The binder covers a patch of HypA, a hydrogenase maturation factor from Coriobacteriaceae, where the end of a helix lies beside a strand near the end of the chain. The binder is a nanobody of 126 residues, numbered sequentially rather than by an antibody scheme. All structures and binding outcomes here are predictions drawn from modeled interfaces, not measurements.

The target sequence is: MHELGIVSGILETVTAAAREAGASRVVAVSLRIGDLREVVPESLDFAWEVLTEEDPITCGCKLEVEEVHPRSRCLACGEEFDHDRFHVRCPACGGRDTHLLRGRELDLVSMEVES

The starting binder is: QVQLVESGGGLVQPGGSLRLSCAASGFSISSSEIKALGWFRQAPGQGLEAVAAIQTPYDIIYYADSVKGRFTISRDNSKNTLYLQMNSLRAEDTAVYYCAAGGSRNILLPEPYDYWGQGTLVTVSS

Here is the predicted structure of the unmutated complex.
Amino acid sequence: MHELGIVSGILETVTAAAREAGASRVVAVSLRIGDLREVVPESLDFAWEVLTEEDPITCGCKLEVEEVHPRSRCLACGEEFDHDRFHVRCPACGGRDTHLLRGRELDLVSMEVES
Amino acid sequence: QVQLVESGGGLVQPGGSLRLSCAASGFSISSSEIKALGWFRQAPGQGLEAVAAIQTPYDIIYYADSVKGRFTISRDNSKNTLYLQMNSLRAEDTAVYYCAAGGSRNILLPEPYDYWGQGTLVTVSS
């Protein structure tokens, strides 16, 4: 499952960061995830619940996710526009030669820890 | 010359609020060499207790159990200042509060912190 691999990688990073901070528990994690990562929210929540319960350091840890909608710039006319995953065409000129400005994020924004 | 200067302490009634400020000079709190920013406190006859801390550049945030939901740590890099917003103050919050900064990623213990302020007294009394 795609989301299982994503959560596993995040939790590896989160647990390492918590140990470096001198903490023994992680109680909350905030992520920013772009729509172009194609993450299914229900699958992400399920993977999060399963994997956080396996480790005392993360058990009960809450997840907050900020969604980032795709936005691009047309290389033909310079128009910036929001779009979905499938329809990347400049609304001003119809051009398809575009540069992605956002929508592929997979960022750890912050986390809260306990001693 | 490196310096941290706390301000905003004083006398306040239970249930009141105070905002502590910690102005840094001689270094930038956003420098890549600073990895920990924290508030510690010491009540009379007690040891030094970590109250709240941030590990940078990610915001890995710690709050002591006794202050969760009441205190908020924050920073303003443009003003080179660390803050502690203290709400719903209680008599047991009475202490000298110290600002600290360090190059270690350990945010919970006082020993890894390299720079310390003089402290500001907070008294919570009816």

At the start, the binder's CDR2 runs along the target strand, with Asp59 and Ile61 making backbone hydrogen bonds and Ile60 resting between strand and helix. CDR3 meets the helix end around target Glu20 and Ala21, while framework Lys68 forms a salt bridge with target Glu114. Each round makes one substitution in the parent, meaning the best design so far.

Does Asn106Pro leave the target bound more firmly than the starting design does? Yes, more firmly in the prediction, and the variant becomes the parent. In CDR3, Asn106 makes a backbone hydrogen bond with target Glu20, whereas proline has no steady partner. Binder Arg105 loses its salt bridge to that glutamate, but Tyr58 and Asp59 gain packing on target Thr13 and Ser110, and binder Asp65 no longer sits near the like charge of target Glu114. Proline may help indirectly, by stiffening the loop.

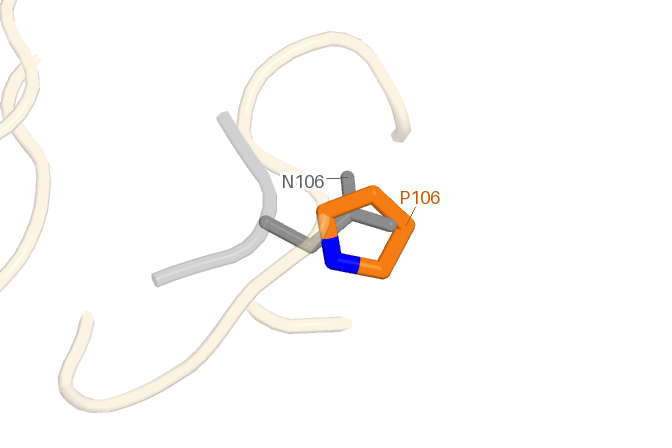
Asn106Pro, with the old binder laid onto the new pose, has the old side chain in gray and the new in orange, with no target residue (blue in close-ups) near enough to draw. Dashes in these pictures mark polar contacts in a single prediction; only those that persist from model to model count as bonds in the text.

How does Gln55Trp rate as a change to binding? Very harmful, the prediction says, so the parent stays. Gln55 in CDR2 only grazes target Ala21, and with tryptophan the binder cannot be placed reliably. The large ring probably lacks room beside the helix.

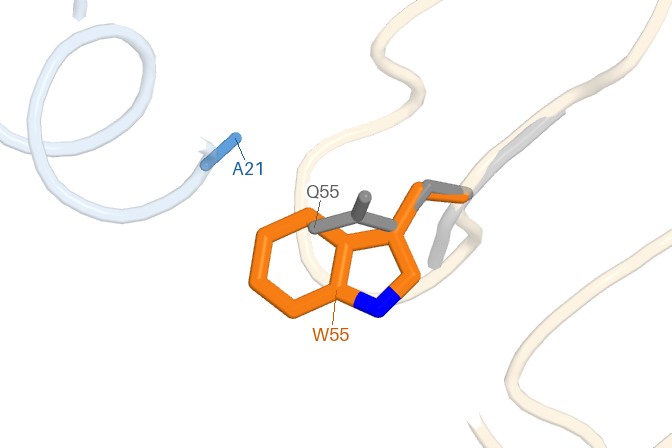
Gln55Trp is shown near target Ala21, with the variant laid onto the parent's pose.

Does Asp59Leu impair binding? Yes, predicted binding is badly impaired. Asp59 lies against target Ser110 and bonds backbone to backbone with target Met111, while the leucine variant finds no dependable binding position. Leucine could make the same backbone bond, so its forked, nonpolar side chain is the likelier problem.

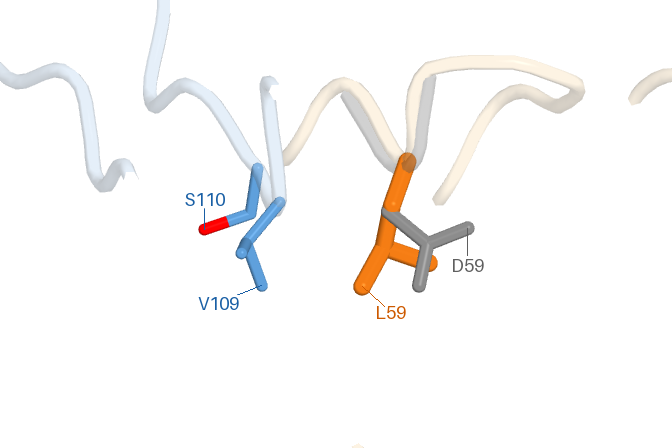
Asp59Leu is shown beside target Val109 and Ser110.

Does Ile60Val improve binding? Yes, it is predicted to, and valine is carried forward. Both side chains nestle against target Ala17, Met111 and Val113, but valine is one carbon smaller. Binder Gln55 now hydrogen-bonds to the backbone of target Ala17 and packs against Ala21, and binder Tyr62 rests on target Ser115. The smaller side chain plausibly lets CDR2 settle closer to the helix.

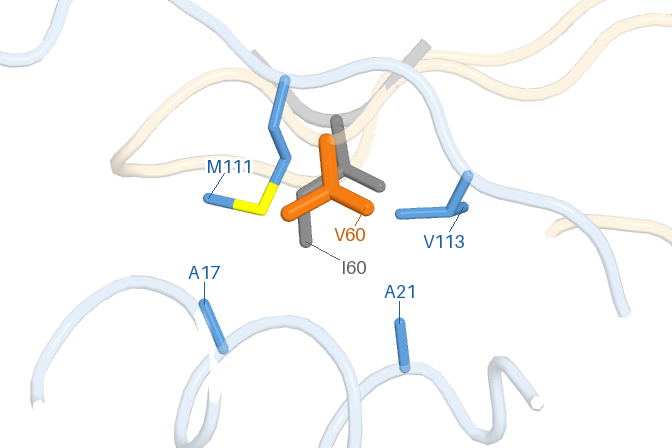
Ile60Val is shown among target Ala17, Ala21, Met111 and Val113.

Is binding lost with Asp59Met? No, the model shows a gain, and this becomes the parent. Methionine keeps aspartate's packing on target Ser110 and its backbone bond with Met111, so the contacts do not explain the difference. An uncharged, flexible side chain may be more comfortable on a strand that carries several acidic residues.

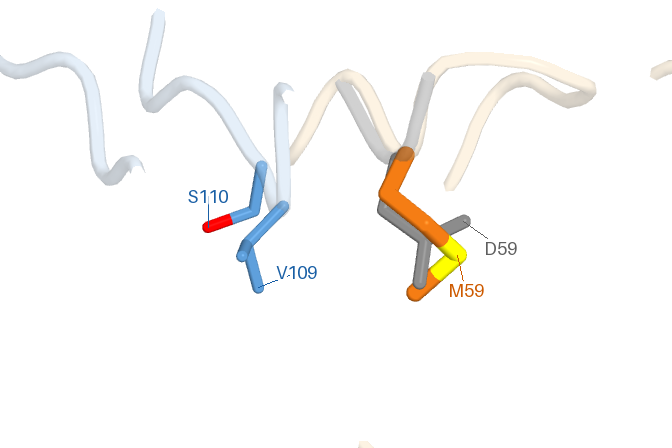
Asp59Met appears with target Val109 and Ser110.

Would you expect Val60Leu to hold the target more firmly than the parent does? No, the predicted hold is far weaker. Leucine keeps valine's contacts with target Ala17, Met111 and Val113 and also reaches Ala21. Binder Gln55, however, loses its packing on that alanine and its hydrogen bonds to the backbone of target Ala17 and Ala21. The longer side chain seems to prop the helix away from the glutamine.

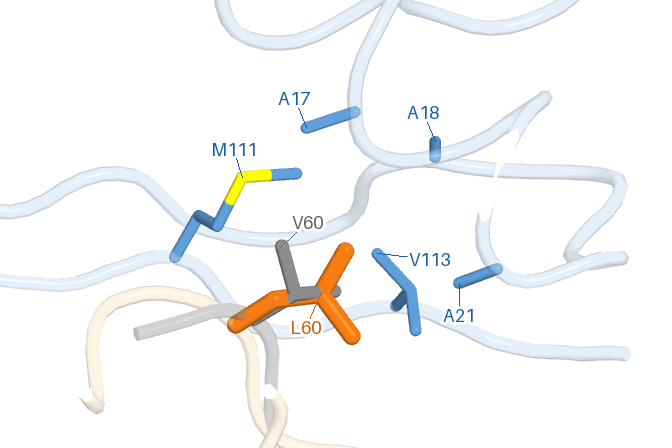
Val60Leu is shown among target Ala17, Ala18, Ala21, Met111 and Val113.

How would you rate Tyr62Pro for binding? Most likely very harmful, according to the model. Tyr62 in CDR2 only brushes target Val113, Glu114 and Ser115, yet the proline variant yields no trustworthy complex. Proline restricts the backbone and lacks an amide hydrogen, so it may distort the segment that pairs with the target strand.

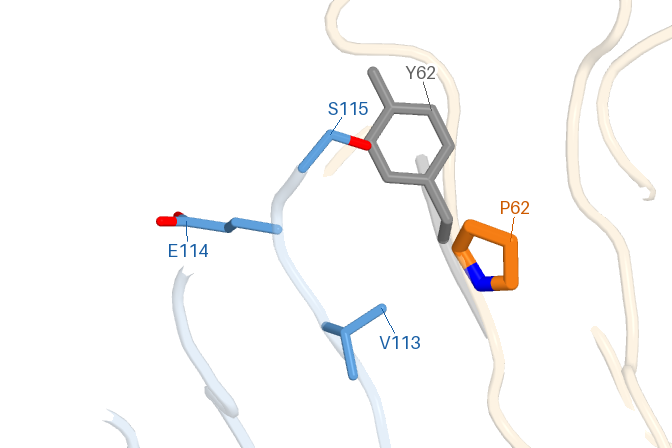
Tyr62Pro is shown beside target Val113, Glu114 and Ser115.

Does Met59Gly impair binding? Yes, computed binding is weaker, and methionine stays. The backbone bond with target Met111 survives, but glycine has no side chain to lay against Ser110. That lost packing, perhaps together with a looser backbone, is the likely cost.

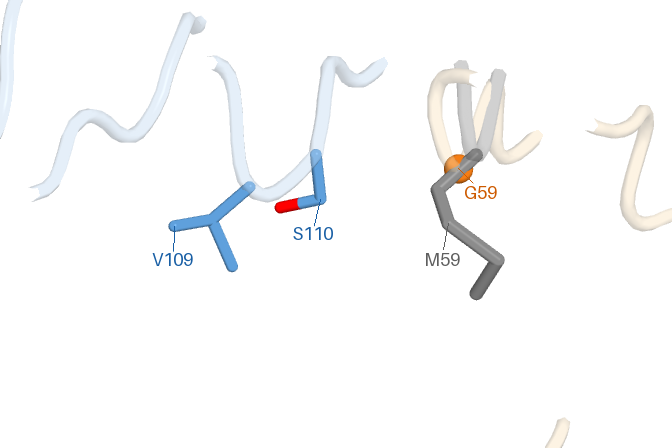
Met59Gly is shown next to target Val109 and Ser110.

Does Ile61Thr improve binding? No, it makes predicted binding worse. Threonine retains the backbone bonds with target Met111 and Val113 and adds a hydrogen bond to the Met111 backbone, while binder Val60 loses touch with target Ala17. An added hydrogen bond need not be a net gain, since a hydroxyl gives up water to form it, though the cause here is uncertain.

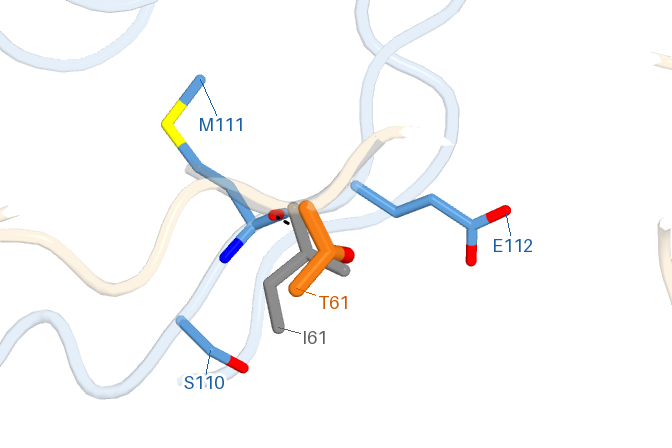
Ile61Thr is shown with target Ser110, Met111 and Glu112.

Is binding lost with Met59Ile? Yes, modeled binding declines sharply. Isoleucine makes the same contacts with target Ser110 and Met111, so these offer no explanation. Leucine also fares badly here, in an earlier parent, which suggests that bulky, branched aliphatic side chains fit poorly against this part of the strand.

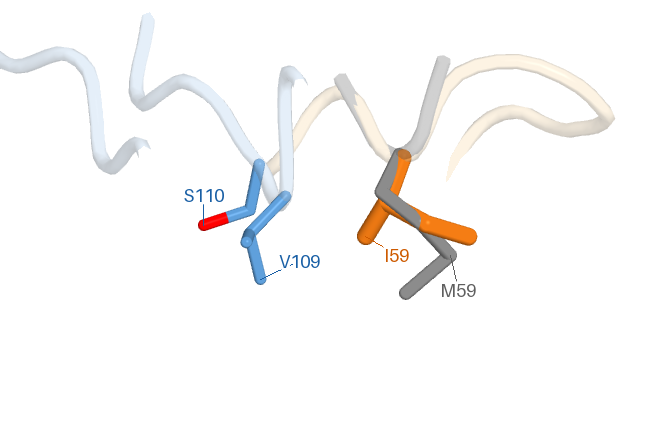
Met59Ile appears beside target Val109 and Ser110.

Is the target bound more firmly with Ile107Pro than with the parent? No, less firmly, by prediction. Ile107 in CDR3 packs against target Ala21 and shares a backbone hydrogen bond with it. Proline, which cannot donate such a bond, makes no lasting contact. Binder Gln55 also loses its bonds to the helix, and Tyr58 leaves target Leu108. New contacts from binder Tyr62 to target Ala21 and Val113 apparently do not compensate.

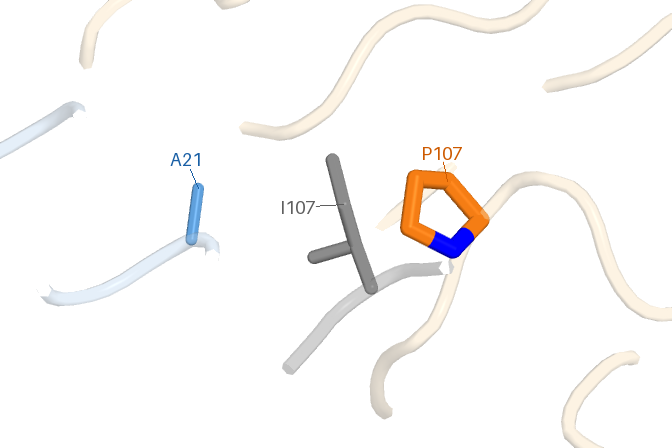
Ile107Pro is shown near target Ala21.

How should Met59His be rated? Most likely neutral, as predicted binding is about the same, and the parent keeps methionine. Histidine preserves the packing on target Ser110 and the backbone bond with Met111, although binder Val60 slips off target Ala17. Its flat ring may lie along the strand about as easily as methionine's flexible chain.

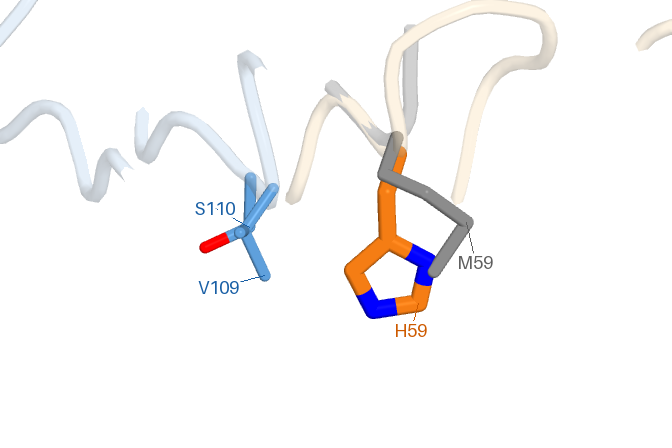
Met59His is shown with target Val109 and Ser110.

Does Tyr58Ser impair binding? No, binding is left intact in the model, though the substitution is not adopted. Tyr58 in CDR2 leans on target Thr13, Ala17 and Leu108, whereas serine only skims Ala17 and Met111. Binder Val60 gains contact with target Ala21, which may offset the loss, or the ring may simply contribute little.

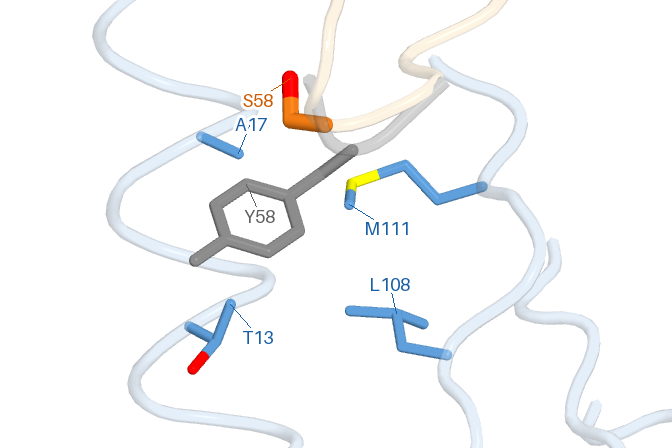
Tyr58Ser is shown among target Thr13, Ala17, Leu108 and Met111.

Does Tyr62Phe improve binding? No, it is predicted to be roughly neutral, so tyrosine stays. Either ring makes only light contact with target Val113, Glu114 and Ser115. The hydroxyl therefore appears dispensable.

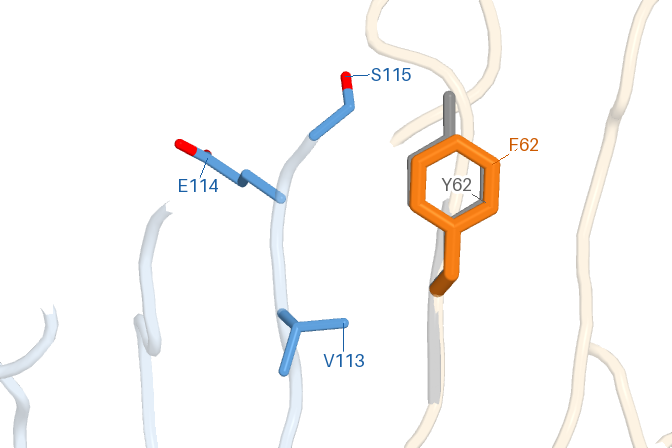
Tyr62Phe appears with target Val113, Glu114 and Ser115.

Is binding lost with Val60Ile? Yes, predicted binding falls steeply when the starting residue returns. Isoleucine still touches target Ala17, Met111 and Val113, but binder Gln55 and Ile107 lose their hydrogen bonds to the helix backbone. Binder Tyr62 gains packing on target Val113, and Arg105 a bond to the backbone of target Glu20, without making up the difference. As with leucine, one extra carbon seems enough to disturb the neighbors.

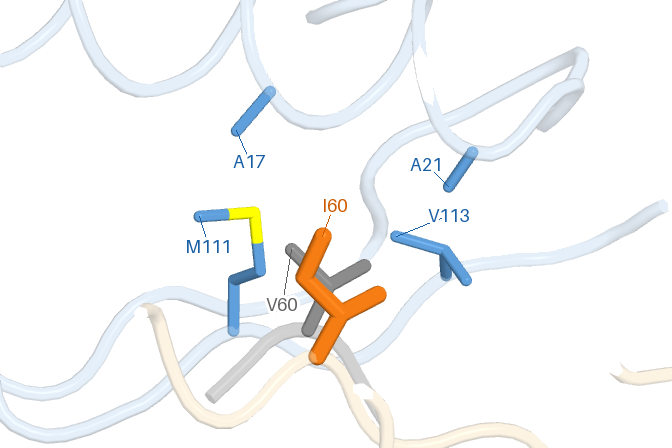
Val60Ile is shown among target Ala17, Ala21, Met111 and Val113.

Might Ile61Leu leave the target bound more firmly than the parent does? No, about as firmly in the prediction, and the parent is unchanged. Both residues bond to target Met111 and Val113 through the backbone, which seems indifferent to where this nonpolar side chain branches.

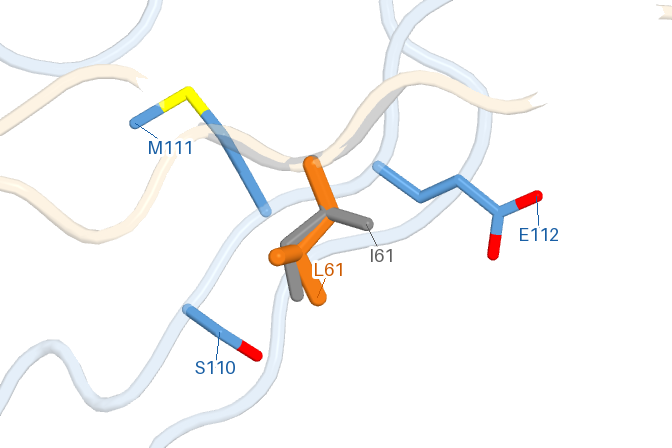
Ile61Leu is shown beside target Ser110, Met111 and Glu112.

How does Arg105Trp rate as a modification? Strongly harmful to computed binding, so arginine stays. In this parent, Arg105 in CDR3 packs against target Glu20 and forms a salt bridge with it. Tryptophan touches target Glu20 and Ala21 but cannot pair charges, and binder Lys68 loses its packing on target Glu114. Lost charge and added bulk may both matter, since the first round shows a predicted gain even as this salt bridge breaks.

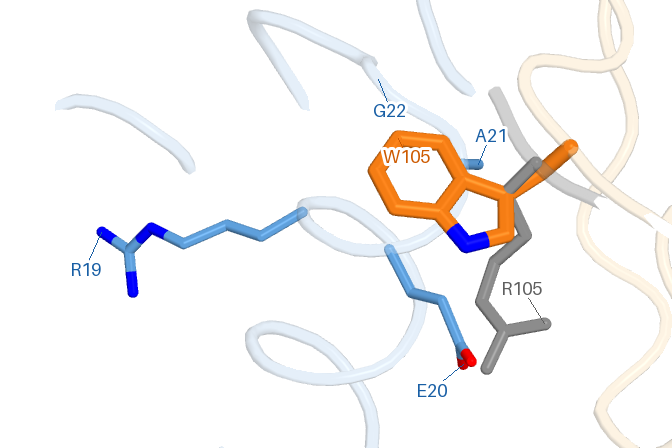
Arg105Trp is shown with target Arg19, Glu20, Ala21 and Gly22.

Does Ile61Lys impair binding? No, it improves predicted binding, and lysine is kept. The backbone bonds with target Met111 and Val113 persist, binder Val60 loses contact with target Ala17, and no new contact accounts for the gain. A positive charge may suit a strand bearing target Glu112 and Glu114, although the lysine forms no salt bridge in the model.

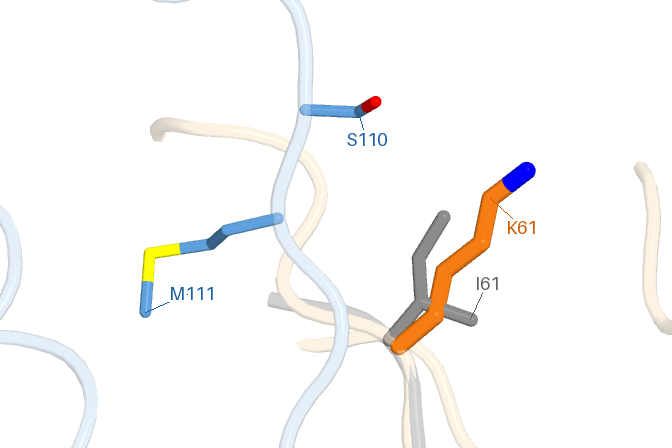
Ile61Lys is shown beside target Ser110 and Met111.

The best design combines Asn106Pro, Ile60Val, Asp59Met and Ile61Lys. It is predicted to bind far better than the start, and its interface is modeled with confidence.

Its sequence is: QVQLVESGGGLVQPGGSLRLSCAASGFSISSSEIKALGWFRQAPGQGLEAVAAIQTPYMVKYYADSVKGRFTISRDNSKNTLYLQMNSLRAEDTAVYYCAAGGSRPILLPEPYDYWGQGTLVTVSS

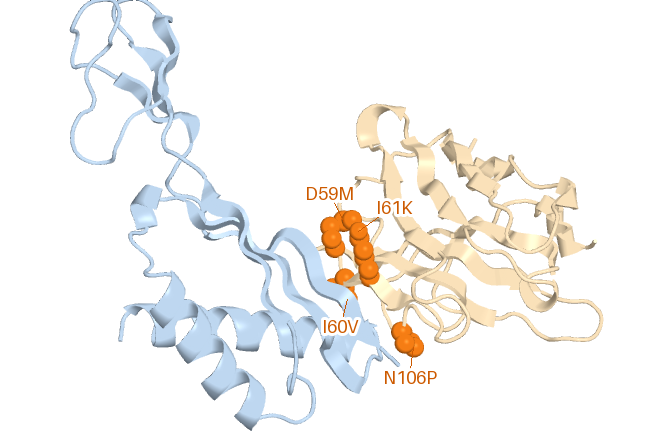
The whole final complex has the target in pale blue and the binder in pale orange, with side chains that differ from the start as orange spheres.

Against this target, the predictions favor a CDR2 whose backbone pairs with target Met111 and Val113 through binder positions 59 and 61. Methionine or histidine suits position 59, and lysine does best at 61, ahead of isoleucine and leucine, with threonine behind. Between them, position 60 favors valine, apparently small enough to let binder Gln55 bond to the helix backbone at target Ala17 and Ala21. In CDR3, the favored set is Arg105 beside target Glu20, proline at 106, and Ile107 with its backbone bond to target Ala21. Framework Lys68 pairs with target Glu114, though it is never varied.

Binder position 58 tolerates serine, and 62 tolerates phenylalanine. The predictions argue against leucine or isoleucine at 59 and 60, glycine at 59, tryptophan at 55 or 105, and proline at 62 or 107.